The target is an HTH merR-type domain-containing protein from Bradyrhizobium.

Target sequence: MSIYEHFLTHSDLLKLLPGLKAQTLRNWSRDGFVDVEERFPGVGADRKYSALGVIKLAAMHQLVELGVAVSVAREMTCELGPKVVTAWHLSRVSSHHERVLVWKEEDGTYTLSTRPPVGLERQNLPPAYIVLEIGLLTIEMRERMERLHLEEDAA

Starting binder sequence: MEEFSLETIEELFEEVLEELSEEYDPGSEEYKERLRKIKEVFEEFKKDIEEYKEEELEREREERR

Predicted starting complex, target first:
């Protein structure tokens, strides 16, 4: 079960993210803020989404719900791929839950860091940062995907 | 991305094995079953890292052309 093998439809995304309105998803798709995978030659509008893309979108949605501007939330989450892939696999075999700290650098870019809960590294953190519970988010979204798609019968 | 090095994955693998040894006796059936699962998951992990890196390289080529 690969993070890339789930072919989720637009309707599936709305079911997976119940607080996200259909018009908002259309707007974000139009603006390029949703990672789209066209693995099959769909007829024009037949777009499919991976589990990886949906989890990144879920993180973006959470940030927007907290009041982060949409374009800023996209900048914070567009590089989450490695963290999500790691969380996807570790959550299956470990009780460790990945956390990602996000802050803005002086050059305007965003840094994503997993930090151990050790006090010595606290002194390298900026005075304000965001914590994304990527491990817990990934577990929740995978459970929703599994419930949505009981694939043994539907194929 | 330095987080996706093989060395990083091996460190994570060792951490997961440490957790397993703390919870289960190495001779037990539960230990053997969970070890097999851990190995399967880490092979999938490595495969996904390769796919992610290939996608990043493809994106960079498109920008250069």
């Amino acid at each position: 079960m690969s993070i890339y093998e789930h072919f989720l439809t637009h309707s599936d995304l709305l079911k997976l993210l119940p607080g996200l309105k259909a018009q908002t998803l259309r707007n974000w798709s139009r603006d390029g803020f949703v990672d789209v995978e066209e693995r099959f030659p769909g007829v024009g509008a037949d777009r499919k989404y991976s589990a990886l893309g949906v989890i990144k979108l879920a993180a973006m949605h959470q940030l927007v719900e907290l009041g982060v501007a949409v374009s800023v939330a996209r900048e914070m989450t567009c590089e989450l791929g490695p963290k999500v892939v790691t969380a996807w696999h570790l959550s299956r075999v470990s009780s460790h839950h990945e956390r990602v700290l996000v802050w803005k650098e002086e050059d305007g870019t965003y840094t994503l860091s997993t930090r151990p809960p050790v006090g010595l590294e606290r002194q390298n953190l900026p005075p304000a940062y965001i914590v994304l519970e990527i491990g817990l988010l990934t577990i929740e979204m995978r459970e929703r995907m599994e419930r949505l798609h009981l694939e043994e019968d539907a194929a | 991305m330095e987080e996706f090095s093989l060395e990083t994955i091996e460190e994570l693998f060792e951490e997961v094995l440490e957790e397993l040894s703390e919870e289960y006796d190495p001779g037990s059936e539960e230990y053997k079953e969970r070890l097999r699962k851990i190995k399967e998951v880490f092979e999938e992990f490595k495969k996904d890292i390769e796919e992610y890196k290939e996608e990043e390289l493809e994106r960079e080529r498109e920008e250069r052309r």

All structures and binding changes described here are computational predictions, not experimental observations.

## Variant 1: I38->T, F45->H

With I38->T and F45->H in the binder's second helix, predicted binding is reduced. I38 rests against the target's V93, which the smaller threonine only grazes. F45 covers target V85, T86 and H89, while histidine loses V85. Both substitutions put polar groups on a largely nonpolar stretch of target helix, so either could be responsible. The starting sequence remains the working design.

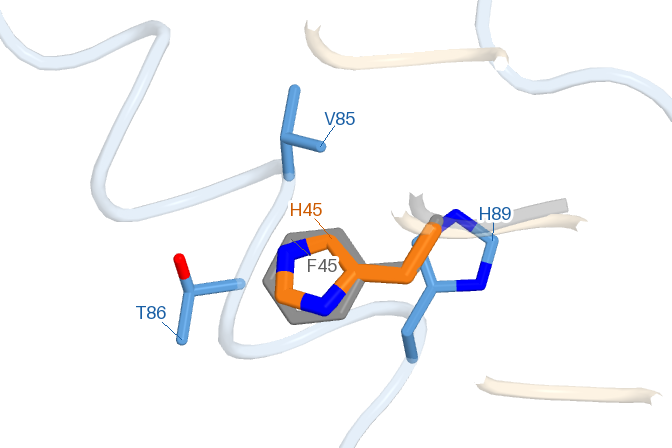
F45->H beside target V85, T86 and H89, with the old side chain gray, the new one orange and target residues blue. Dashes in these pictures mark polar contacts in a single prediction; the discussion ignores those that don't recur across predictions.

## Variant 2: L12->M, K47->Y, D48->R, E55->P

Combining L12->M, K47->Y, D48->R and E55->P greatly reduces predicted binding, and the binder cannot be placed reliably. In the working design, L12 meets target L90, D48 hydrogen-bonds to target H89, and D48 and E55 lie against target Y4. K47 has no consistent partner. Reversing the charge at 48 and putting proline into helix 2 are both plausible causes.

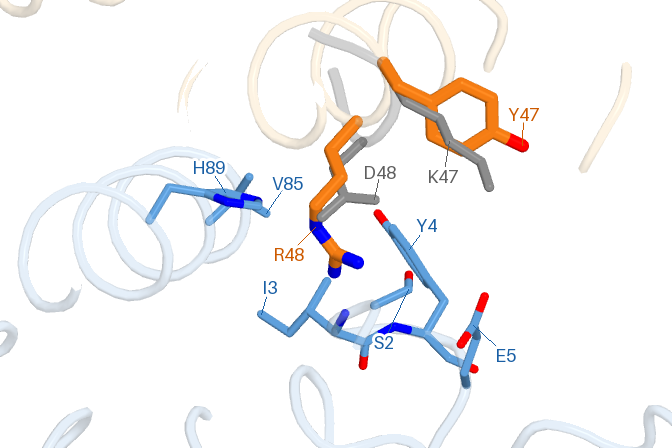
D48->R and K47->Y, laid onto the earlier pose near target Y4, V85 and H89.

## Variant 3: E3->L, F4->M, F45->R, E51->L

Predicted binding is sharply reduced by E3->L, F4->M, F45->R and E51->L, with no dependable pose. In the binder's N-terminal loop, E3 had formed a salt bridge with target K83, and F4 had covered target P82 and V85. E51 had touched target Y4. Replacing F45 with a charged arginine on a largely nonpolar surface looks costly, though it is not tested alone.

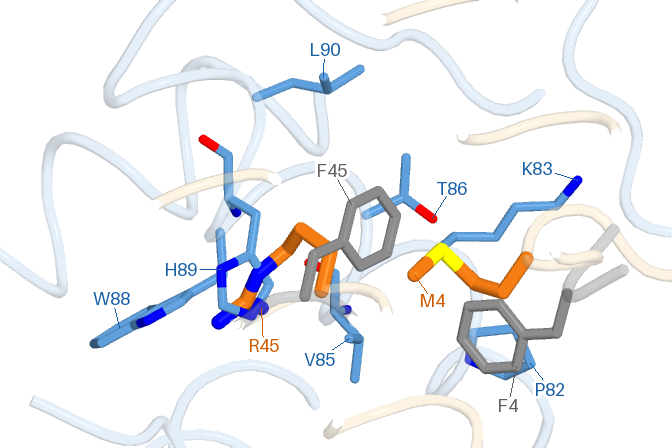
F45->R and F4->M, laid onto the earlier pose near target P82, V85, T86 and H89.

## Variant 4: V41->I, E44->K

The helix 2 pair V41->I and E44->K reduces predicted binding. Isoleucine keeps valine's contacts with target H89, R92 and V93. Lysine, however, gives up E44's salt bridge to target R92 and merely brushes H89. That lost charge pairing is the likelier explanation, and new contacts from binder I49 to target P82 and the binder's Y52 backbone to target Y4 do not compensate.

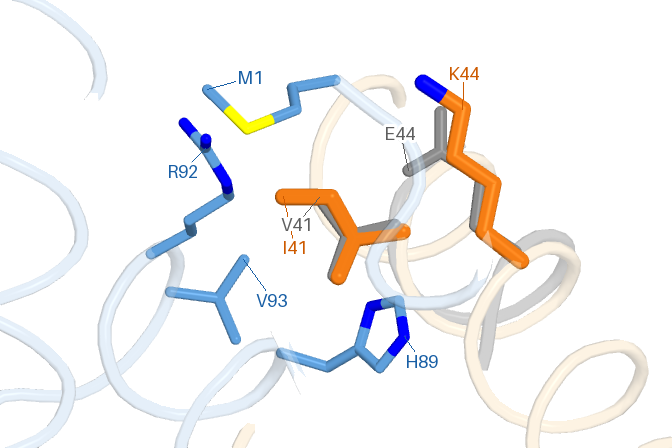
V41->I and E44->K beside target H89, R92 and V93.

## Variant 5: M1->Y, E19->L, K37->I, V41->W

With M1->Y, E19->L, K37->I and V41->W, predicted binding is greatly reduced and the binder's placement becomes uncertain. M1 had only skimmed target P82, and K37 had sat unfavorably near the positive target R92. Leucine cannot reproduce E19's hydrogen bond to target S94, and tryptophan may be too large for V41's place among target H89, R92 and V93.

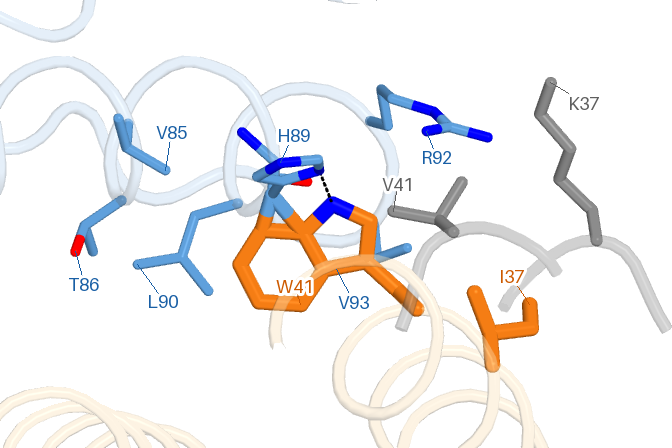
V41->W and K37->I with target H89, L90, R92 and V93.

## Variant 6: F4->P, I38->L

F4->P and I38->L leave predicted binding essentially unchanged. In the binder's loop, proline keeps target P82 but loses V85, and the E3 salt bridge to target K83 disappears. Leucine covers target V93 as isoleucine did, while binder V16 gains contact with target S94. Both positions appear to tolerate these nonpolar replacements, but neither is carried forward.

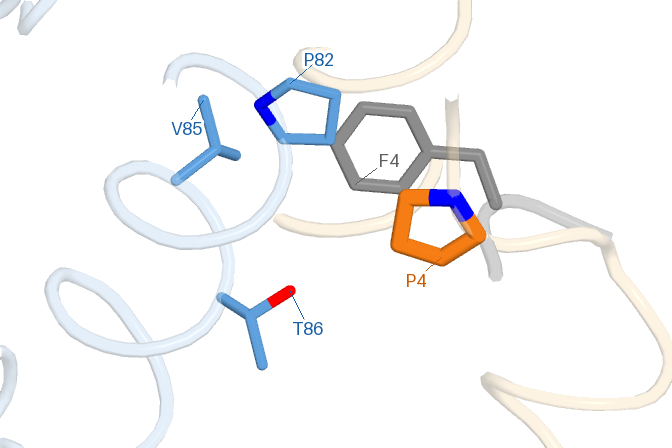
F4->P beside target P82, V85 and T86.

## Variant 7: K37->Y, F42->V

Predicted binding is improved by K37->Y and F42->V in helix 2. Lysine had held a positive charge near target R92, whereas tyrosine lies against R92 and V93. Exchanging repulsion for packing probably helps, although it is not tested separately from V42, which loses phenylalanine's contact with target L90. Binder E2 also gains contacts with target E79 and P82, while E3 loses its salt bridge. This becomes the working design.

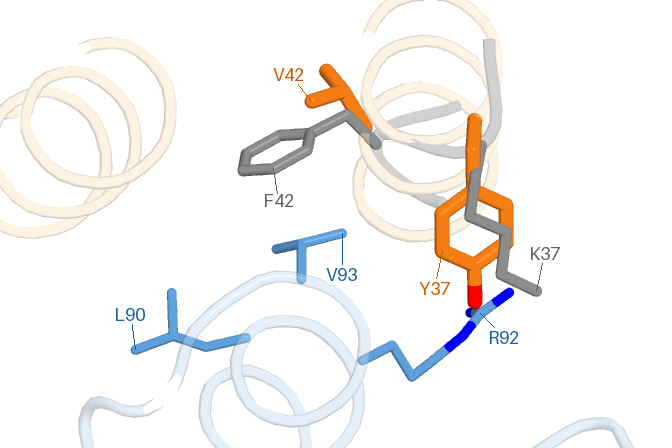
K37->Y and F42->V beside target L90, R92 and V93.

## Variant 8: E2->L, I38->E, F45->M, D48->E

E2->L, I38->E, F45->M and D48->E together bring a large reduction in predicted binding, leaving no trustworthy pose. Leucine cannot keep E2's salt bridge with target K83, and glutamate at 38 introduces charge where isoleucine met target V93. The binder also loses the F45 ring and lengthens the acid that bonded to target H89. Any of these could contribute.

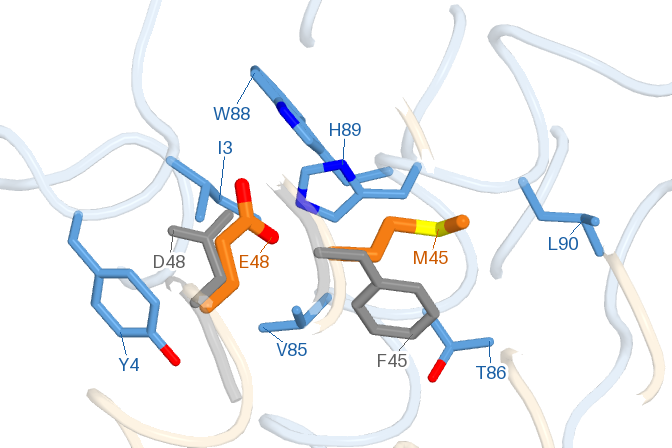
D48->E and F45->M, laid onto the earlier pose near target Y4, V85, T86 and H89.

## Variant 9: E3->D, F45->L

After E3->D and F45->L, predicted binding is reduced. Aspartate makes a salt bridge with target K83, but neighboring binder E2 loses its hold on target E79 and P82. Leucine reaches target V85 and H89 but not T86. As with histidine at 45, coverage shrinks, suggesting that phenylalanine's broad, nonpolar ring fits this patch better.

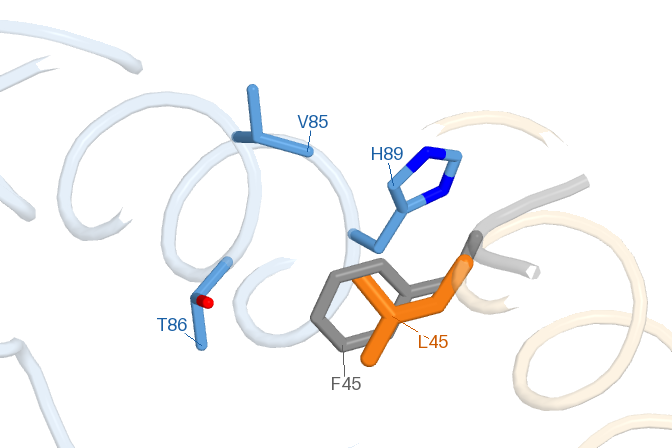
F45->L beside target V85, T86 and H89.

## Variant 10: E15->M, E55->Y

E15->M and E55->Y improve predicted binding. On helix 1, E15 had no lasting contact, while methionine reaches target L90 and H96. On helix 2, tyrosine keeps target Y4, adds target H6 and L52, and hydrogen-bonds to target S50. The added packing at either site could explain the gain. It comes despite binder R59 approaching the like charges of target K56 and R74, and binder E2 losing its salt bridge. Both substitutions join the working design.

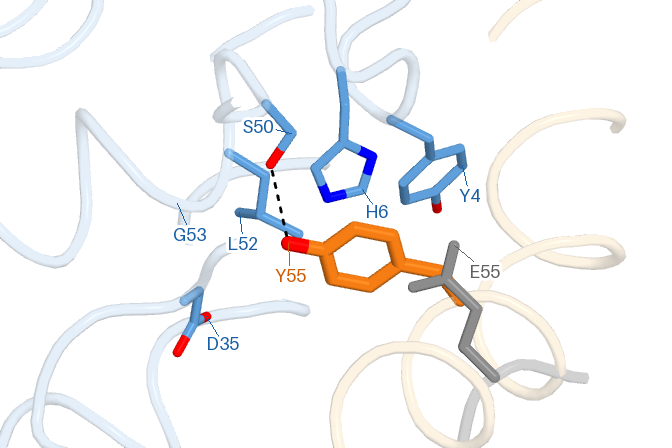
E55->Y beside target Y4, H6, S50 and L52.

## Variant 11: K32->E, Y52->F, Y55->M, R59->K

With K32->E, Y52->F, Y55->M and R59->K, all on helix 2, predicted binding is improved. Position 32 has no stable target contact before or after. Binder F52 keeps target Y4, G81 and P82 and adds target L52, while M55 retains only Y4. K59 gives up contact with target D35 but escapes the positive target K56 and R74.

Elsewhere, binder E2 gains hydrogen bonds to the backbone of target L80 and G81, while M15 loses target L90 and E63 loses a salt bridge to target R74. Better nonpolar packing at 52 and less repulsion at 59 may outweigh the losses. All four substitutions are carried forward.

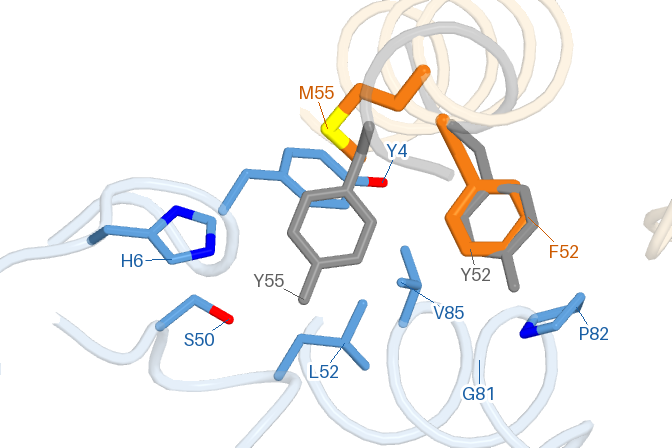
Y52->F and Y55->M beside target Y4, L52, G81 and P82.

## Variant 12: E19->S, E51->F

Introducing E19->S and E51->F reduces predicted binding. From helix 1, E19 hydrogen-bonds to S94 and the S95 backbone in a target loop, which serine seems too short to reach. F51 touches target Y4 as glutamate did, but binder F52 loses that contact and E2 loses its bonds to the target backbone. Either substitution may be responsible.

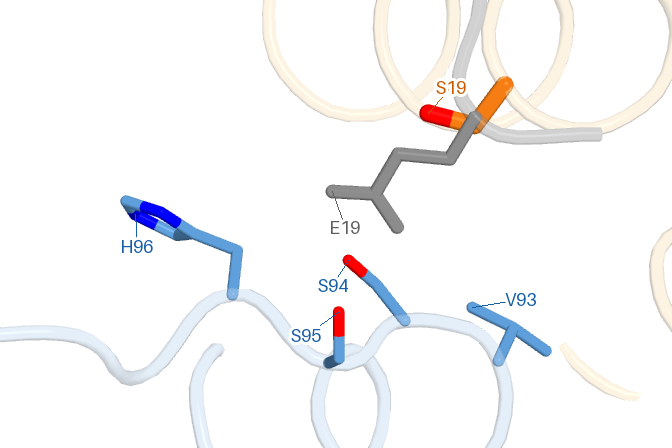
E19->S beside target V93, S94, S95 and H96.

## Variant 13: F13->W, R34->V

Predicted binding is greatly reduced with F13->W and R34->V, and the binder adopts a different pose. Tryptophan loses F13's faint contact with target V93. R34 had hydrogen-bonded to the V93 backbone, which a valine side chain cannot do, and V34 instead lies against target Y4, V85 and H89. The arginine may help hold helix 2 in register, though the tryptophan could also drive the shift.

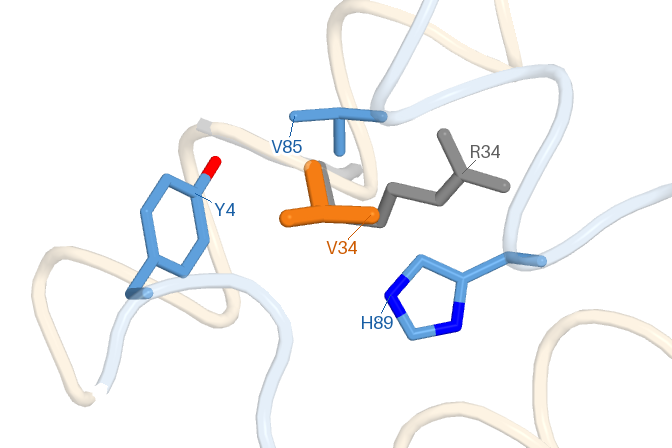
R34->V with target Y4, V85 and H89, the old binder laid onto the new pose.

## Variant 14: V16->Q, E51->F

Pairing V16->Q with E51->F strongly reduces predicted binding. On helix 1, glutamine keeps target V93 and adds S94, while F51 still meets target Y4. Binder E2 loses target E79 and its bonds to the L80 and G81 backbone. A polar amide may suit V93 poorly, but E51->F also appeared in variant 12, and the contacts do not fully explain so large a drop.

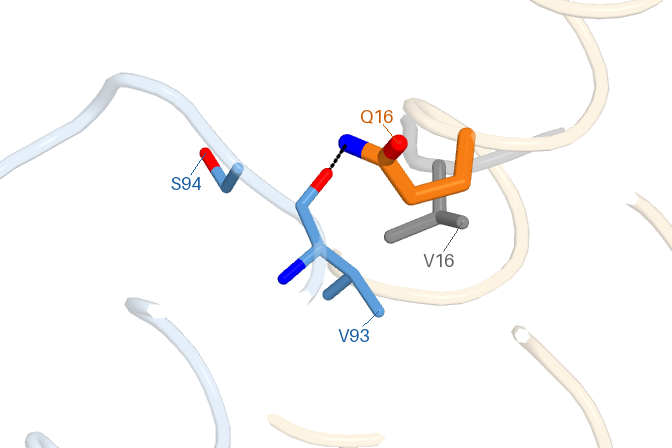
V16->Q with target V93 and S94, the old binder laid onto the new pose.

## Variant 15: E44->Q, M55->F

For E44->Q and M55->F, predicted binding is reduced. Glutamine turns the salt bridge with target R92 into a hydrogen bond. Phenylalanine keeps target Y4 and adds target D35 and L52, while binder E2 loses its bond to target G81. Since an aromatic at 55 accompanied a gain in variant 10, the missing negative charge is the more likely cause, as in variant 4.

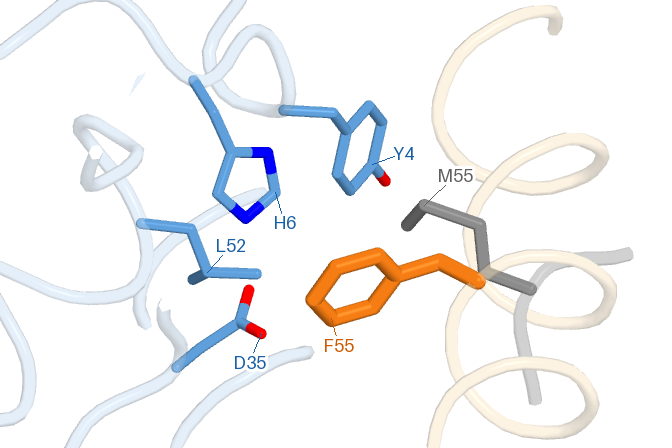
M55->F beside target Y4, H6, D35 and L52.

## Variant 16: F13->L, E19->M, I38->F, E44->W

F13->L, E19->M, I38->F and E44->W reduce predicted binding severely, and no reliable complex emerges. The binder gives up the side chains that bonded to target S94 and S95 and paired with target R92. Positions 13 and 38, both next to target V93, also change shape. The lost polar contacts offer a plausible explanation, as does crowding by F38.

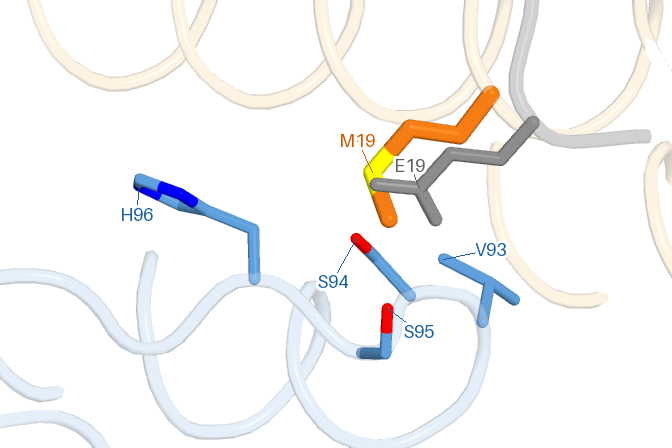
E19->M, laid onto the earlier pose near target V93, S94, S95 and H96.

## Variant 17: R34->L, V41->N

With R34->L and V41->N, predicted binding is greatly reduced and the pose is poorly defined. Leucine cannot supply R34's hydrogen bond to the target V93 backbone. Asparagine puts a polar amide where valine nestled among target H89, R92 and V93. Both changes could plausibly loosen this part of helix 2.

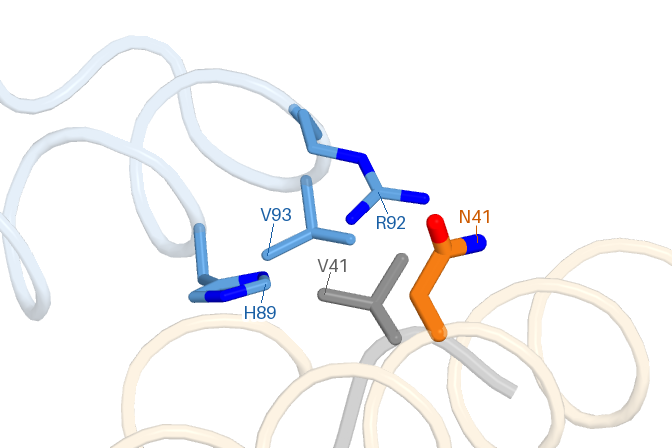
V41->N, laid onto the earlier pose near target H89, R92 and V93.

## The final design

The best design is variant 11, carrying E15->M, K32->E, K37->Y, F42->V, Y52->F, E55->M and R59->K. Its predicted binding is greatly improved over the start, and its interface is modelled with confidence.

Final binder sequence: MEEFSLETIEELFEMVLEELSEEYDPGSEEYEERLRYIKEVVEEFKKDIEEFKEMELEKEREERR

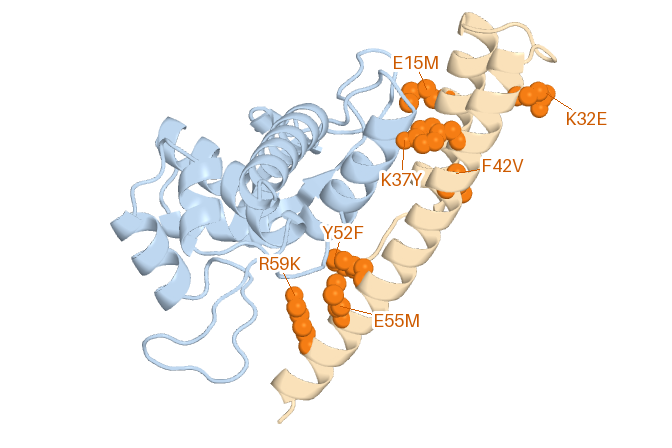
The final complex, with the target pale blue, the binder pale orange and side chains that differ from the start as orange spheres.

## What this target wants from a binder

The predictions favor nonpolar coverage of the target helix running through P82 to V93, though no substitution was tested alone. On the binder, that means phenylalanine at 45 over target V85, T86 and H89, a compact valine at 41, and valine at 16 and isoleucine or leucine at 38 against target V93. Binder Y37 suits this region too, while L12 and M15 reach target L90 and H96. At the other end, binder F52 sits among target Y4, L52, G81 and P82, with E51 and M55 also contacting Y4.

Around this packing, the favored designs keep specific polar partners: binder E44 for target R92, D48 for H89, E19 for S94 and S95, and R34 for the V93 backbone. In the final model, binder E2 also bonds to the target's L80 and G81 backbone, and E7 and E11 pair with target R115.

The predictions argue against positive charge near target R92, polar side chains at binder positions 16, 38, 41 and 45, and proline within helix 2. They also disfavor trading the polar partners for hydrophobic residues, since every variant that did so had greatly reduced predicted binding.